# A nanobody on the strands of a Gemmataceae TIGR03066 protein

The surface this nanobody covers is made mostly of β-strands, with leucine, valine, isoleucine and aromatic side chains interspersed among acidic residues and lysines. It belongs to a TIGR03066 family protein from Gemmataceae.

Target sequence: MSRLFSLSLLILSLSTAITLAQEKLDPKKLLGKWEPVDSKLTNLTLEFADKGKWTLTVEIMGKTEKAEGTYKLDGNKLEVTIAFAGQEQKEVLTVKKLTDTEFVTTDSKGKDEAFRRKK

Starting nanobody: QVQLQESGGGLVQAGGSLRLSCAASGSFTMVNFMTWYRQAPGKQREWVATMLRSGSTDYASSVEGRFTLSRDNAKNTVYLQMNSLKPEDTAVYYCNLYRMFSSYWGQGTQVTVSS

The predicted pose of the binder on its target:
């Protein structure tokens, strides 16, 4: 009985350590153009630029439409700010993965979204 | 978790009108694009219309002049007013939102236009 409880405490401790040992993000890898992996819309581009700017572009029937805002990446937390109805709105995403080719986020509602680098 | 519910579909005679609604369970504040698609049986999903966060709209040529997008930000709802309906407009209509950087889909609402 005591050995099973000790093993359970060890497993919990290891799980906590694994949770705290998160991948180091390189903010420079966020810069540039990304496209959603599973988008049903073609020609959708998310771009992160210098000075904390982002744009989201869709091309439909040869017409280009854009949305834009600002961002701040602090550790694995990506703060996104937009203007809506004359007021600023913020939401914080968790960056689950950021490599030269992959970008994965989780929003505050638990929704994952995956992107691949667009050349 | 954001959920979308389309409503307002039904059976209507050619030349008639319907108003579709797409209600979000969460706030529209971070929605970048609001898009309607439709799919008839055995056919590919077809783009119908898009509204940007700015309120700017764009329409497929097959519906331009007959369909109008609008929204009510207080109700977190987008509307598709469909006038001068034709049998060719018969389809399941799906709402899609890009909220922040994520895509959300409704379950669809059936529109049937009889001659």
């Amino acid at each position: 009985m005591s050995r099973l409880f000790s093993l359970s405490l060890l497993i919990l401790s290891l799980s906590t350590a694994i949770t705290l040992a998160q991948e180091k993000l390189d903010p420079k890898k966020l810069l540039g153009k990304w496209e959603p992996v599973d988008s049903k819309l073609t020609n959708l581009t998310l771009e992160f630029a210098d000075k904390g700017k982002w744009t989201l572009t869709v091309e439909i029937m040869g017409k280009t439409e854009k949305a834009e805002g600002t961002y701040k990446l602090d550790g694995n937390k990506l703060e996104v700010t937009i203007a809506f109805a004359g007021q600023e709105q913020k939401e914080v995403l968790t960056v689950k993965k950021l490599t030269d080719t992959e970008f994965v986020t989780t929003d505050s509602k638990g929704k994952d979204e995956a992107f691949r680098r667009k050349k | 978790q954001v959920q979308l519910q389309e409503s307002g579909g039904g059976l209507v005679q050619a030349g008639g009108s319907l108003r579709l609604s797409c209600a979000a369970s969460g706030s529209f504040t971070m929605v970048n694009f609001m898009t309607w698609y439709r799919q008839a049986p055995g056919k590919q999903r077809e783009w119908v219309a898009t509204m940007l966060r700015s309120g700017s709209t764009d329409y497929a040529s097959s519906v331009e002049g007959r369909f109008t997008l609008s929204r009510d930000n207080a109700k977190n709802t987008v509307y598709l007013q469909m006038n001068s309906l034709k049998p060719e407009d018969t389809a399941v209509y799906y709402c899609n939102l890009y909220r922040m950087f994520s895509s959300y889909w409704g379950q669809g609402t059936q529109v049937t236009v009889s001659s």

Numbering runs sequentially along each chain, rather than following an antibody scheme. Every structure and outcome here is computed, so each verdict comes from a prediction and none from an experiment.

At the outset, the nanobody's CDR1 lies against target Leu56, Val58, Ile82 and Gln89, while CDR2 reaches target Ile60, Glu65 and Phe84. CDR3 sets Phe101 among the target's hydrophobic residues and runs past target Lys111. Each mutant is built on, and compared with, the current lead, which is initially this starting design.

## p.Thr50Ser, p.Leu52Ser and p.Tyr104Trp

With p.Thr50Ser, p.Leu52Ser and p.Tyr104Trp, the mutant ranks about level with the starting design. In CDR2, Ser50 trades packing on target Ile60 for a hydrogen bond to Glu65, and Ser52 makes no lasting contact. In CDR3, Trp104 loses the tyrosine's hydrogen bond to target Asp107 and only grazes Lys111. Gains and losses may cancel, and none of these replacements is kept.

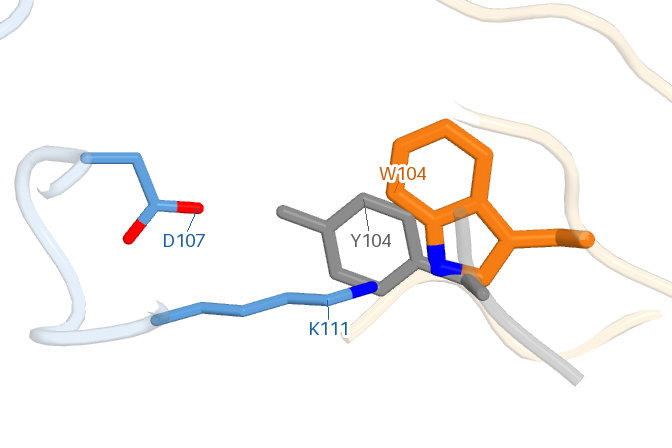
The p.Tyr104Trp replacement beside target Asp107 and Lys111, with the old side chain gray, the new one orange and target residues blue. Throughout, dashed lines are the polar contacts of just the one model drawn; only those that persist from model to model count as bonds in the text.

## p.Thr29Ile, p.Asn32Val and p.Phe101Tyr

Combining p.Thr29Ile, p.Asn32Val and p.Phe101Tyr gives a poorer predicted binder, with no reliable placement on the target. In the current lead, Thr29 touches target Gln89, Asn32 touches Leu56 and Ala67, and Phe101 sits in a pocket formed by target Leu46, Phe48, Trp54, Val80, Leu93 and Phe115. Burying a hydroxyl there could be costly, but the CDR1 replacements might equally be responsible.

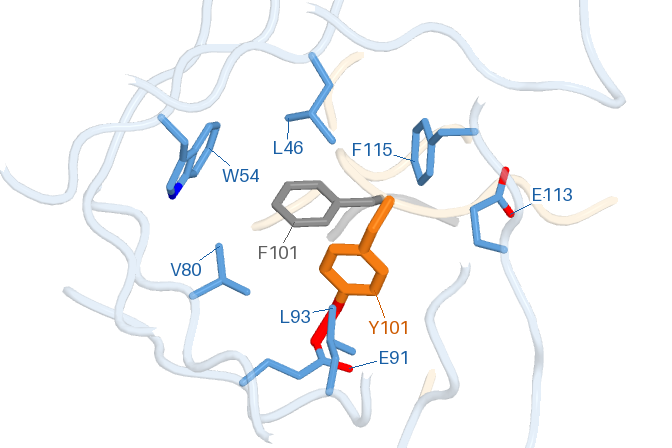
The p.Phe101Tyr replacement, with target residues including Leu46, Trp54, Val80, Leu93 and Phe115.

## p.Ser102Asn

The p.Ser102Asn mutant ranks essentially unchanged. The CDR3 serine rests on target Lys111, whereas asparagine reaches target Pro36 and hydrogen-bonds to Glu113. This looks like an even exchange of contacts, and serine stays.

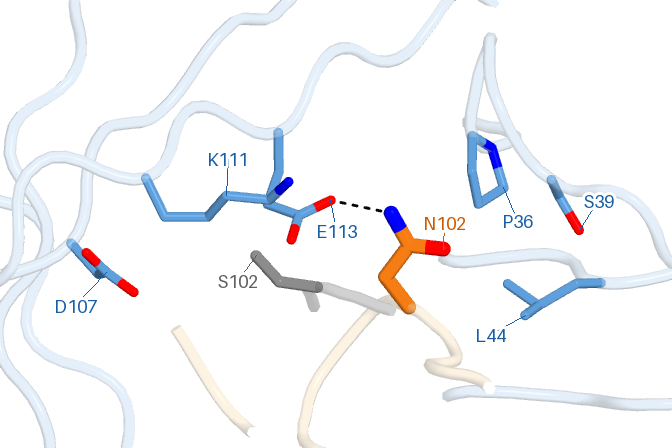
The p.Ser102Asn replacement near target Pro36, Lys111 and Glu113.

## p.Phe101Asn

On its own, p.Phe101Asn is expected to make a weaker binder. The aromatic ring leaves the target pocket around Trp54 and Leu93, and no dependable pose emerges. A small amide would fill that space poorly and find few hydrogen-bond partners, which suggests that the pocket needs a nonpolar occupant.

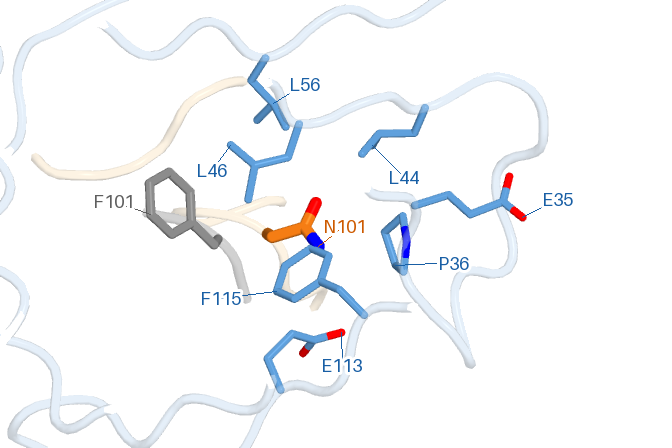
The p.Phe101Asn mutant laid onto the earlier design's pose, near target Leu44, Leu46, Leu56 and Phe115.

## p.Met100Gly

The p.Met100Gly mutant ranks higher and becomes the current lead. Methionine in CDR3 packs against target Glu91 and Leu93; glycine only brushes target Trp54, Leu56, Ala67 and Ile82. The pose shifts, letting the nanobody's Arg99 hydrogen-bond to target Gln89, its Met30 reach Glu88 and its Tyr37 reach Lys40. The nanobody's Asp58 also moves away from the like charge of target Glu65. Removing the side chain probably gives the loop room or flexibility to settle differently.

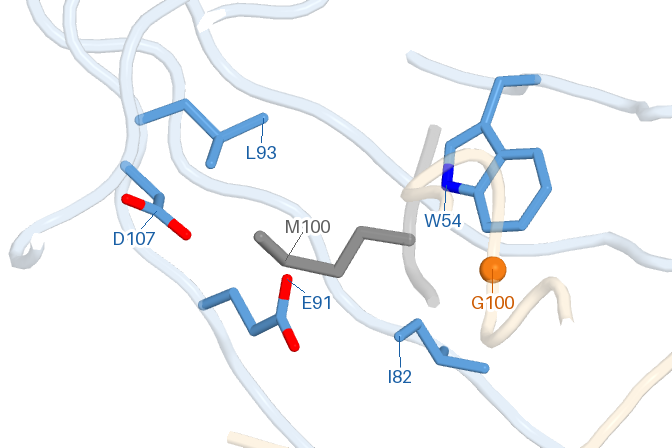
The p.Met100Gly replacement, with target Trp54, Ile82, Glu91 and Leu93.

## p.Ser56Asp

Adding p.Ser56Asp yields a better predicted binder, and it is carried forward. Both the old and new CDR2 side chains pack against target Lys63, and the nanobody's Arg53 gains packing on target Glu65. A carboxylate near lysine is plausibly favorable, although no salt bridge appears between them.

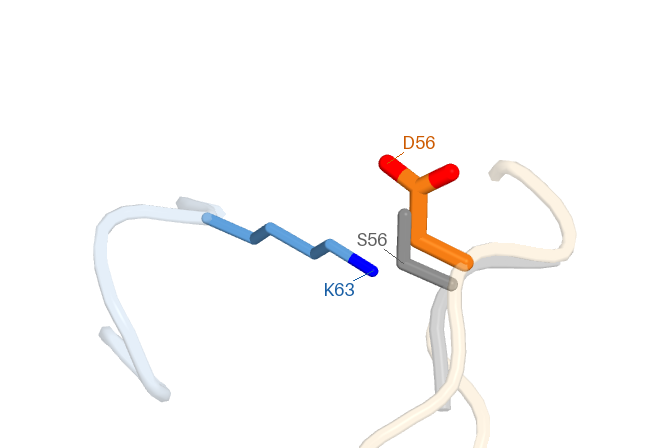
The p.Ser56Asp replacement beside target Lys63.

## p.Leu52Thr and p.Tyr104Trp

Together, p.Leu52Thr and p.Tyr104Trp rank far worse than the current lead. Thr52 still touches target Glu65, and Trp104 still touches Lys111. The differences lie elsewhere: the nanobody's Phe33 leaves target Leu41 and Leu44 for Leu56, Glu65 and Lys66, and its Trp47 loses Leu41. Disturbed hydrophobic packing may explain the drop, but it cannot be assigned to either replacement.

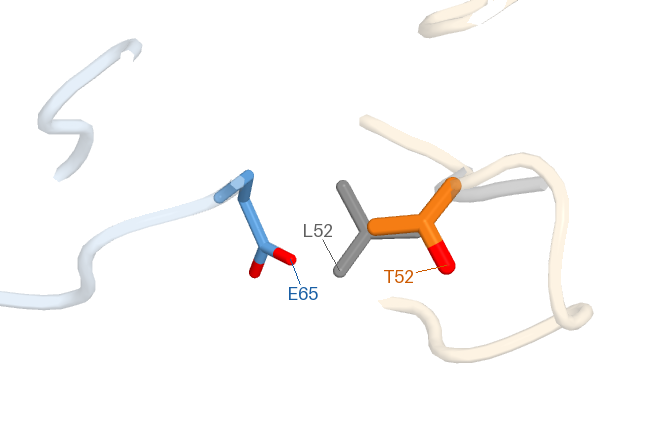
The p.Leu52Thr replacement beside target Glu65, with the old binder laid onto the new pose.

## p.Leu52His

The single replacement p.Leu52His ranks lower. Where leucine packs on target Glu65, histidine hydrogen-bonds to it and packs on Lys63. Meanwhile the nanobody's Phe33 again loses target Leu41 and Leu44, and its Asn32 loses Ala67. The new hydrogen bond apparently fails to repay the disturbance to CDR1, so leucine stays.

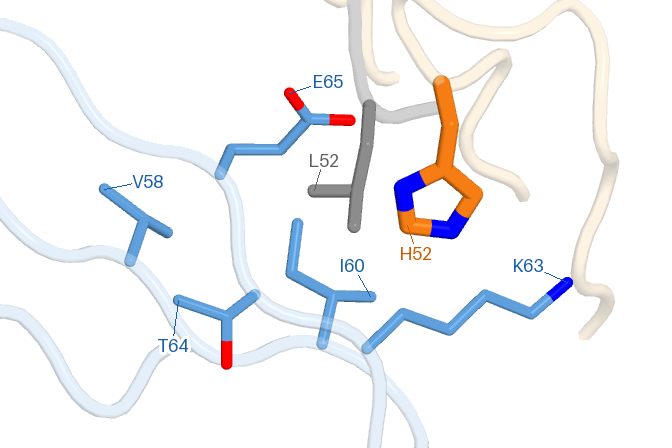
The p.Leu52His replacement, with target Ile60, Lys63 and Glu65.

## p.Thr29Ile and p.Ser103Leu

A mutant carrying p.Thr29Ile and p.Ser103Leu is a poorer predicted binder. Ile29 packs more fully than threonine on target Phe84, and Leu103 keeps the backbone hydrogen bonds to target Lys111 and Glu113. However, the nanobody's Met30, Asn32 and Phe33 lose target Gln89, Ala67 and Leu44, respectively. The cost may lie in that loosening of CDR1, whichever replacement causes it.

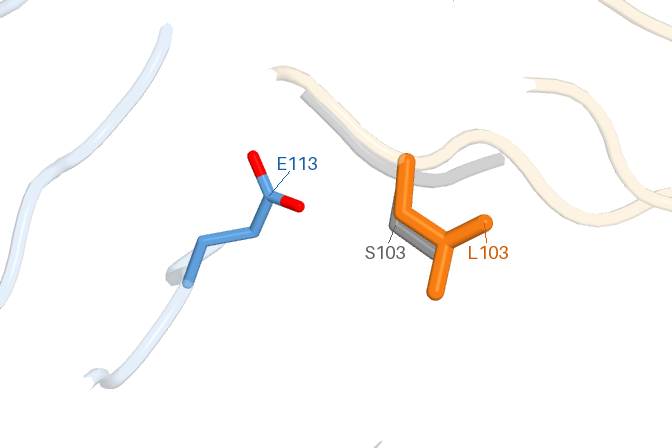
The p.Ser103Leu replacement beside target Glu113.

## p.Thr50Tyr and p.Ser103Lys

The pair p.Thr50Tyr and p.Ser103Lys ranks much lower. Tyr50 stays on target Ile60, but Lys103 loses the backbone hydrogen bonds to target Lys111 and Glu113, making only glancing contact with them and Asp38. The nanobody's Phe33 also comes off target Leu41 and Leu44. Either larger side chain could be displacing the loops, and even nearby acids offer the lysine no salt bridge.

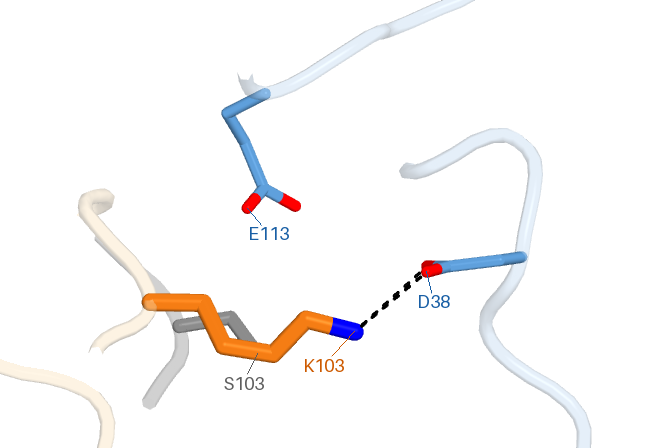
The p.Ser103Lys replacement near target Asp38 and Glu113.

## p.Phe33Arg, p.Gly100Lys and p.Ser103Asp

Introducing p.Phe33Arg, p.Gly100Lys and p.Ser103Asp is expected to give a far weaker binder, and its position on the target is uncertain. Judging from the current lead, arginine replaces a ring packed on target Leu41, Leu44 and Val58, lysine enters a largely hydrophobic spot by target Trp54, and aspartate lands near target Glu113. Each charge looks ill suited, though their effects cannot be separated.

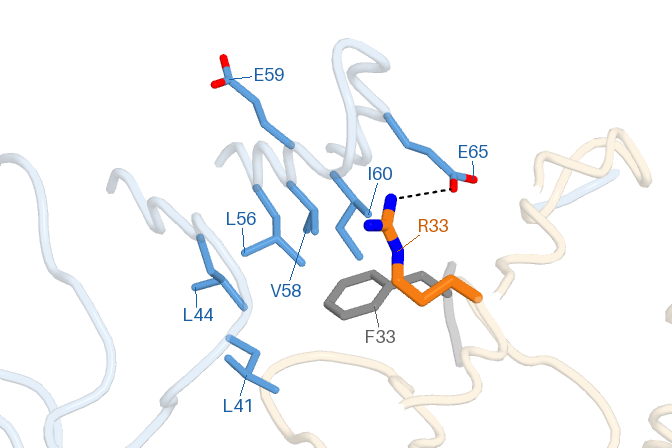
The p.Phe33Arg replacement, with target residues including Leu41, Leu44, Leu56 and Val58.

## p.Met30Leu and p.Arg53Gln

With p.Met30Leu and p.Arg53Gln, the design ranks far worse. Methionine lies along target Ile82, Gln87, Glu88 and Gln89; leucine retains only Gln89 and picks up Phe84. Gln53 keeps target Phe84 but gives up arginine's salt bridge to Glu65 and its hydrogen bonds to the backbone of that strand. Lost reach in CDR1 and lost charge pairing in CDR2 are both credible causes.

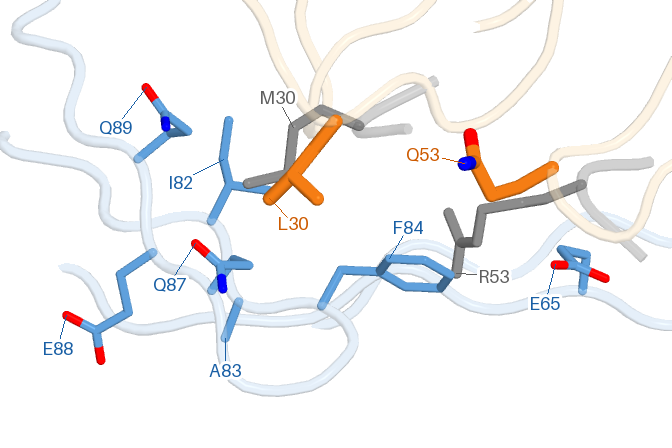
The p.Met30Leu and p.Arg53Gln replacements, with target Glu65, Ile82, Phe84 and Gln87 to Gln89.

## p.Asn32Leu and p.Asp58Ala

The mutant with p.Asn32Leu and p.Asp58Ala ranks better, and both replacements enter the current lead. Asn32 touches only target Ala67, while leucine also spreads over Leu56, Val58, Glu65 and Lys66. In CDR2, Ala58 keeps the contacts with target Ile60 and Met61 without holding a charge against them. The nanobody's Ser54 gains a hydrogen bond to target Glu65, although its Phe33 loses Leu41. Both replacements plausibly suit their nonpolar neighbors, so the credit remains undivided.

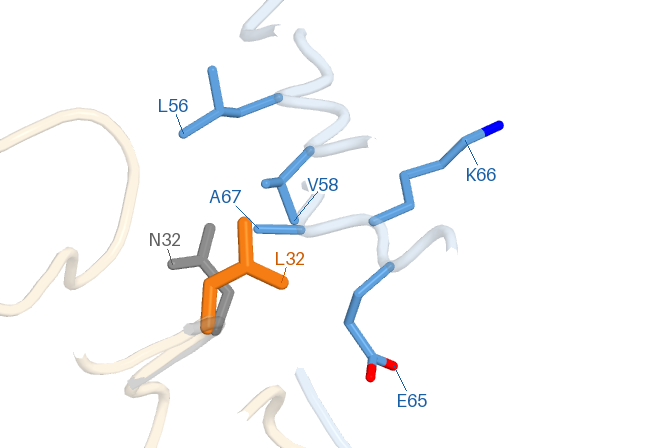
The p.Asn32Leu replacement among target Leu56, Val58, Glu65, Lys66 and Ala67.

## p.Tyr98Phe and p.Tyr104Phe

Removing the CDR3 hydroxyls with p.Tyr98Phe and p.Tyr104Phe makes a poorer predicted binder. Phe98 keeps target Leu44 but loses Leu56, and Phe104 keeps target Lys111 but cannot hydrogen-bond to Glu91 as tyrosine does. At least one hydroxyl seems useful, and both tyrosines stay.

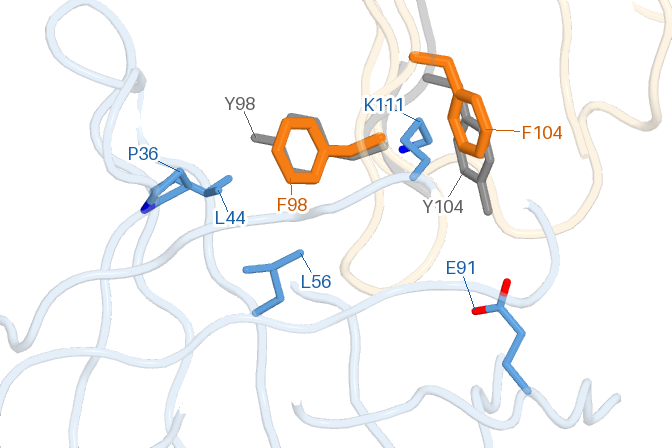
The p.Tyr98Phe and p.Tyr104Phe replacements, with target Leu44, Leu56, Glu91 and Lys111.

## p.Phe101Ile

Alone, p.Phe101Ile ranks about the same as the current lead. Isoleucine keeps target Leu46, Trp54, Val80 and Leu93 but falls short of Phe48 and Phe115, while the nanobody's Ser102 gains a hydrogen bond to target Glu91. The pocket appears to accept aliphatic as well as aromatic filling. The current lead keeps phenylalanine.

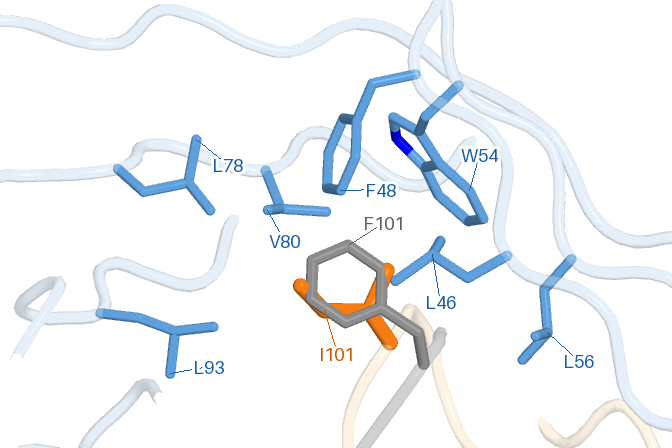
The p.Phe101Ile replacement among target Leu46, Phe48, Trp54, Val80 and Leu93.

## p.Phe101Ile, p.Ser102Arg and p.Ser103Gly

Combining p.Phe101Ile, p.Ser102Arg and p.Ser103Gly is expected to give a stronger binder, and all are carried forward. Ile101 again occupies the pocket, now touching target Phe103 too. Where Ser102 makes only marginal contact, arginine packs on target Leu93, forms salt bridges with Asp107 and Glu113, and hydrogen-bonds to Thr105 and the Lys111 backbone. Gly103 retains the backbone bond to target Glu113 but not to Lys111, and the nanobody's Gln1 and Gln3 join the interface.

Since isoleucine alone makes little difference, the gain probably depends on its new neighbors. Arginine's network is the most visible explanation, but glycine's contribution is not isolated.

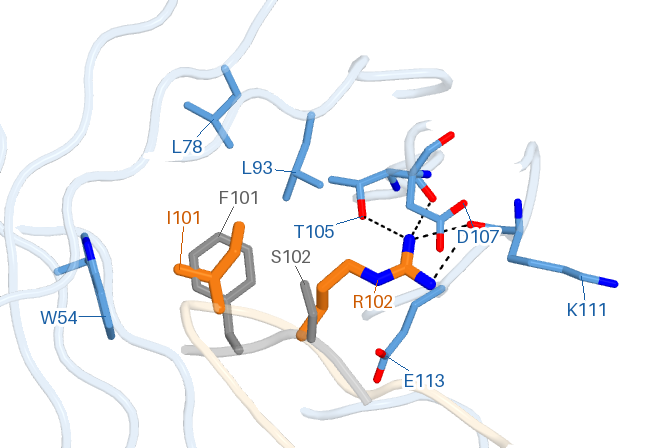
The p.Phe101Ile and p.Ser102Arg replacements, with target Trp54, Leu93, Thr105, Asp107, Lys111 and Glu113.

## p.Leu32Ala

The p.Leu32Ala mutant ranks lower. Alanine merely skims target Leu56, Glu65 and Ala67, losing Val58 and Lys66 entirely. CDR3 loosens too: Arg99 loses target Ile82, Ile101 loses target Phe103, and Arg102 loses its bond to the target's Thr105 backbone. This isolates the value of leucine, which seems both to cover its own patch and to steady the neighboring loop.

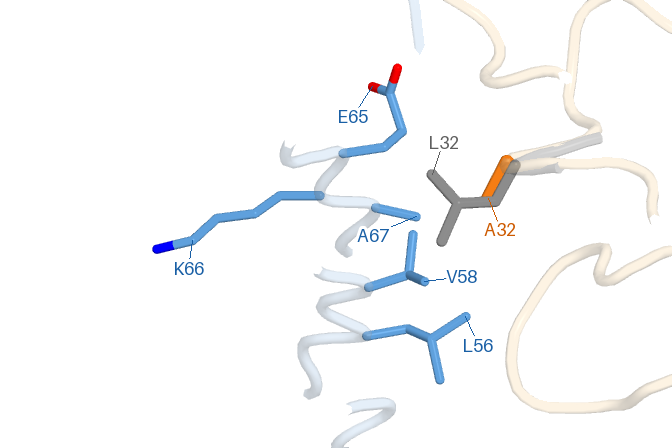
The p.Leu32Ala replacement, with target Leu56, Val58, Glu65, Lys66 and Ala67.

## p.Phe33Ser and p.Gly100Trp

The p.Phe33Ser and p.Gly100Trp mutant is a much poorer predicted binder. Ser33 keeps target Val58 but loses Leu44. Tryptophan packs on target Val80, Ile82 and Glu91, where glycine makes only faint contact with the surface, while the nanobody's Met30 loses target Gln87 and its Gln3 loses Lys109. The added bulk may crowd the loop, though losing the Phe33 ring could matter just as much.

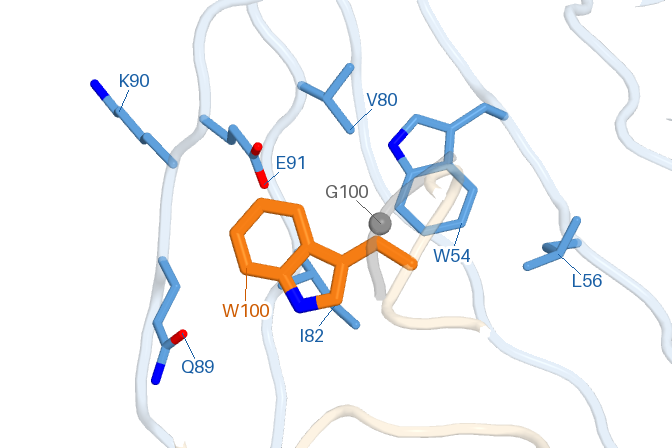
The p.Gly100Trp replacement, with target residues including Trp54, Val80, Ile82 and Glu91.

## What this target wants from a binder

The best design overall carries p.Asn32Leu, p.Ser56Asp, p.Asp58Ala, p.Met100Gly, p.Phe101Ile, p.Ser102Arg and p.Ser103Gly. It ranks far higher than the starting nanobody, and its interface is predicted with confidence.

Final nanobody: QVQLQESGGGLVQAGGSLRLSCAASGSFTMVLFMTWYRQAPGKQREWVATMLRSGDTAYASSVEGRFTLSRDNAKNTVYLQMNSLKPEDTAVYYCNLYRGIRGYWGQGTQVTVSS

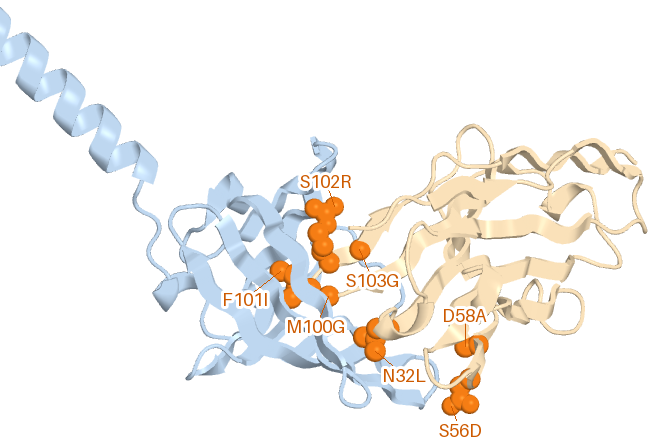
The final complex, with the target pale blue, the binder pale orange and side chains that differ from the start shown as orange spheres.

The predictions favor a hydrophobic center. Binder position 101 suits isoleucine or phenylalanine in the pocket lined by target Leu46, Trp54, Val80 and Leu93, with glycine beside it at 100. Binder Leu32 covers target Leu56, Val58 and Ala67. The evidence for keeping binder Phe33 on target Leu44 and Val58, and binder Met30 along target Ile82 and Gln89, comes only from combined replacements.

Around that center, the predictions favor complementary polar groups: binder Arg102 between target Asp107 and Glu113, Arg53 against target Glu65, Asp56 near target Lys63, and Tyr104 bonded to target Glu91. Of these, only Asp56 is tested alone. The best design also has small residues at binder positions 58 and 103, and retains Leu52 and Tyr98.

The predictions disfavor a polar residue at binder position 101, alanine at 32 and histidine at 52. Less directly, they argue against bulk at 100 or 103, charge or a small polar residue at 33, and removing both CDR3 tyrosine hydroxyls. An extra local contact is usually a poor bargain when it comes with looser packing in the neighboring loops.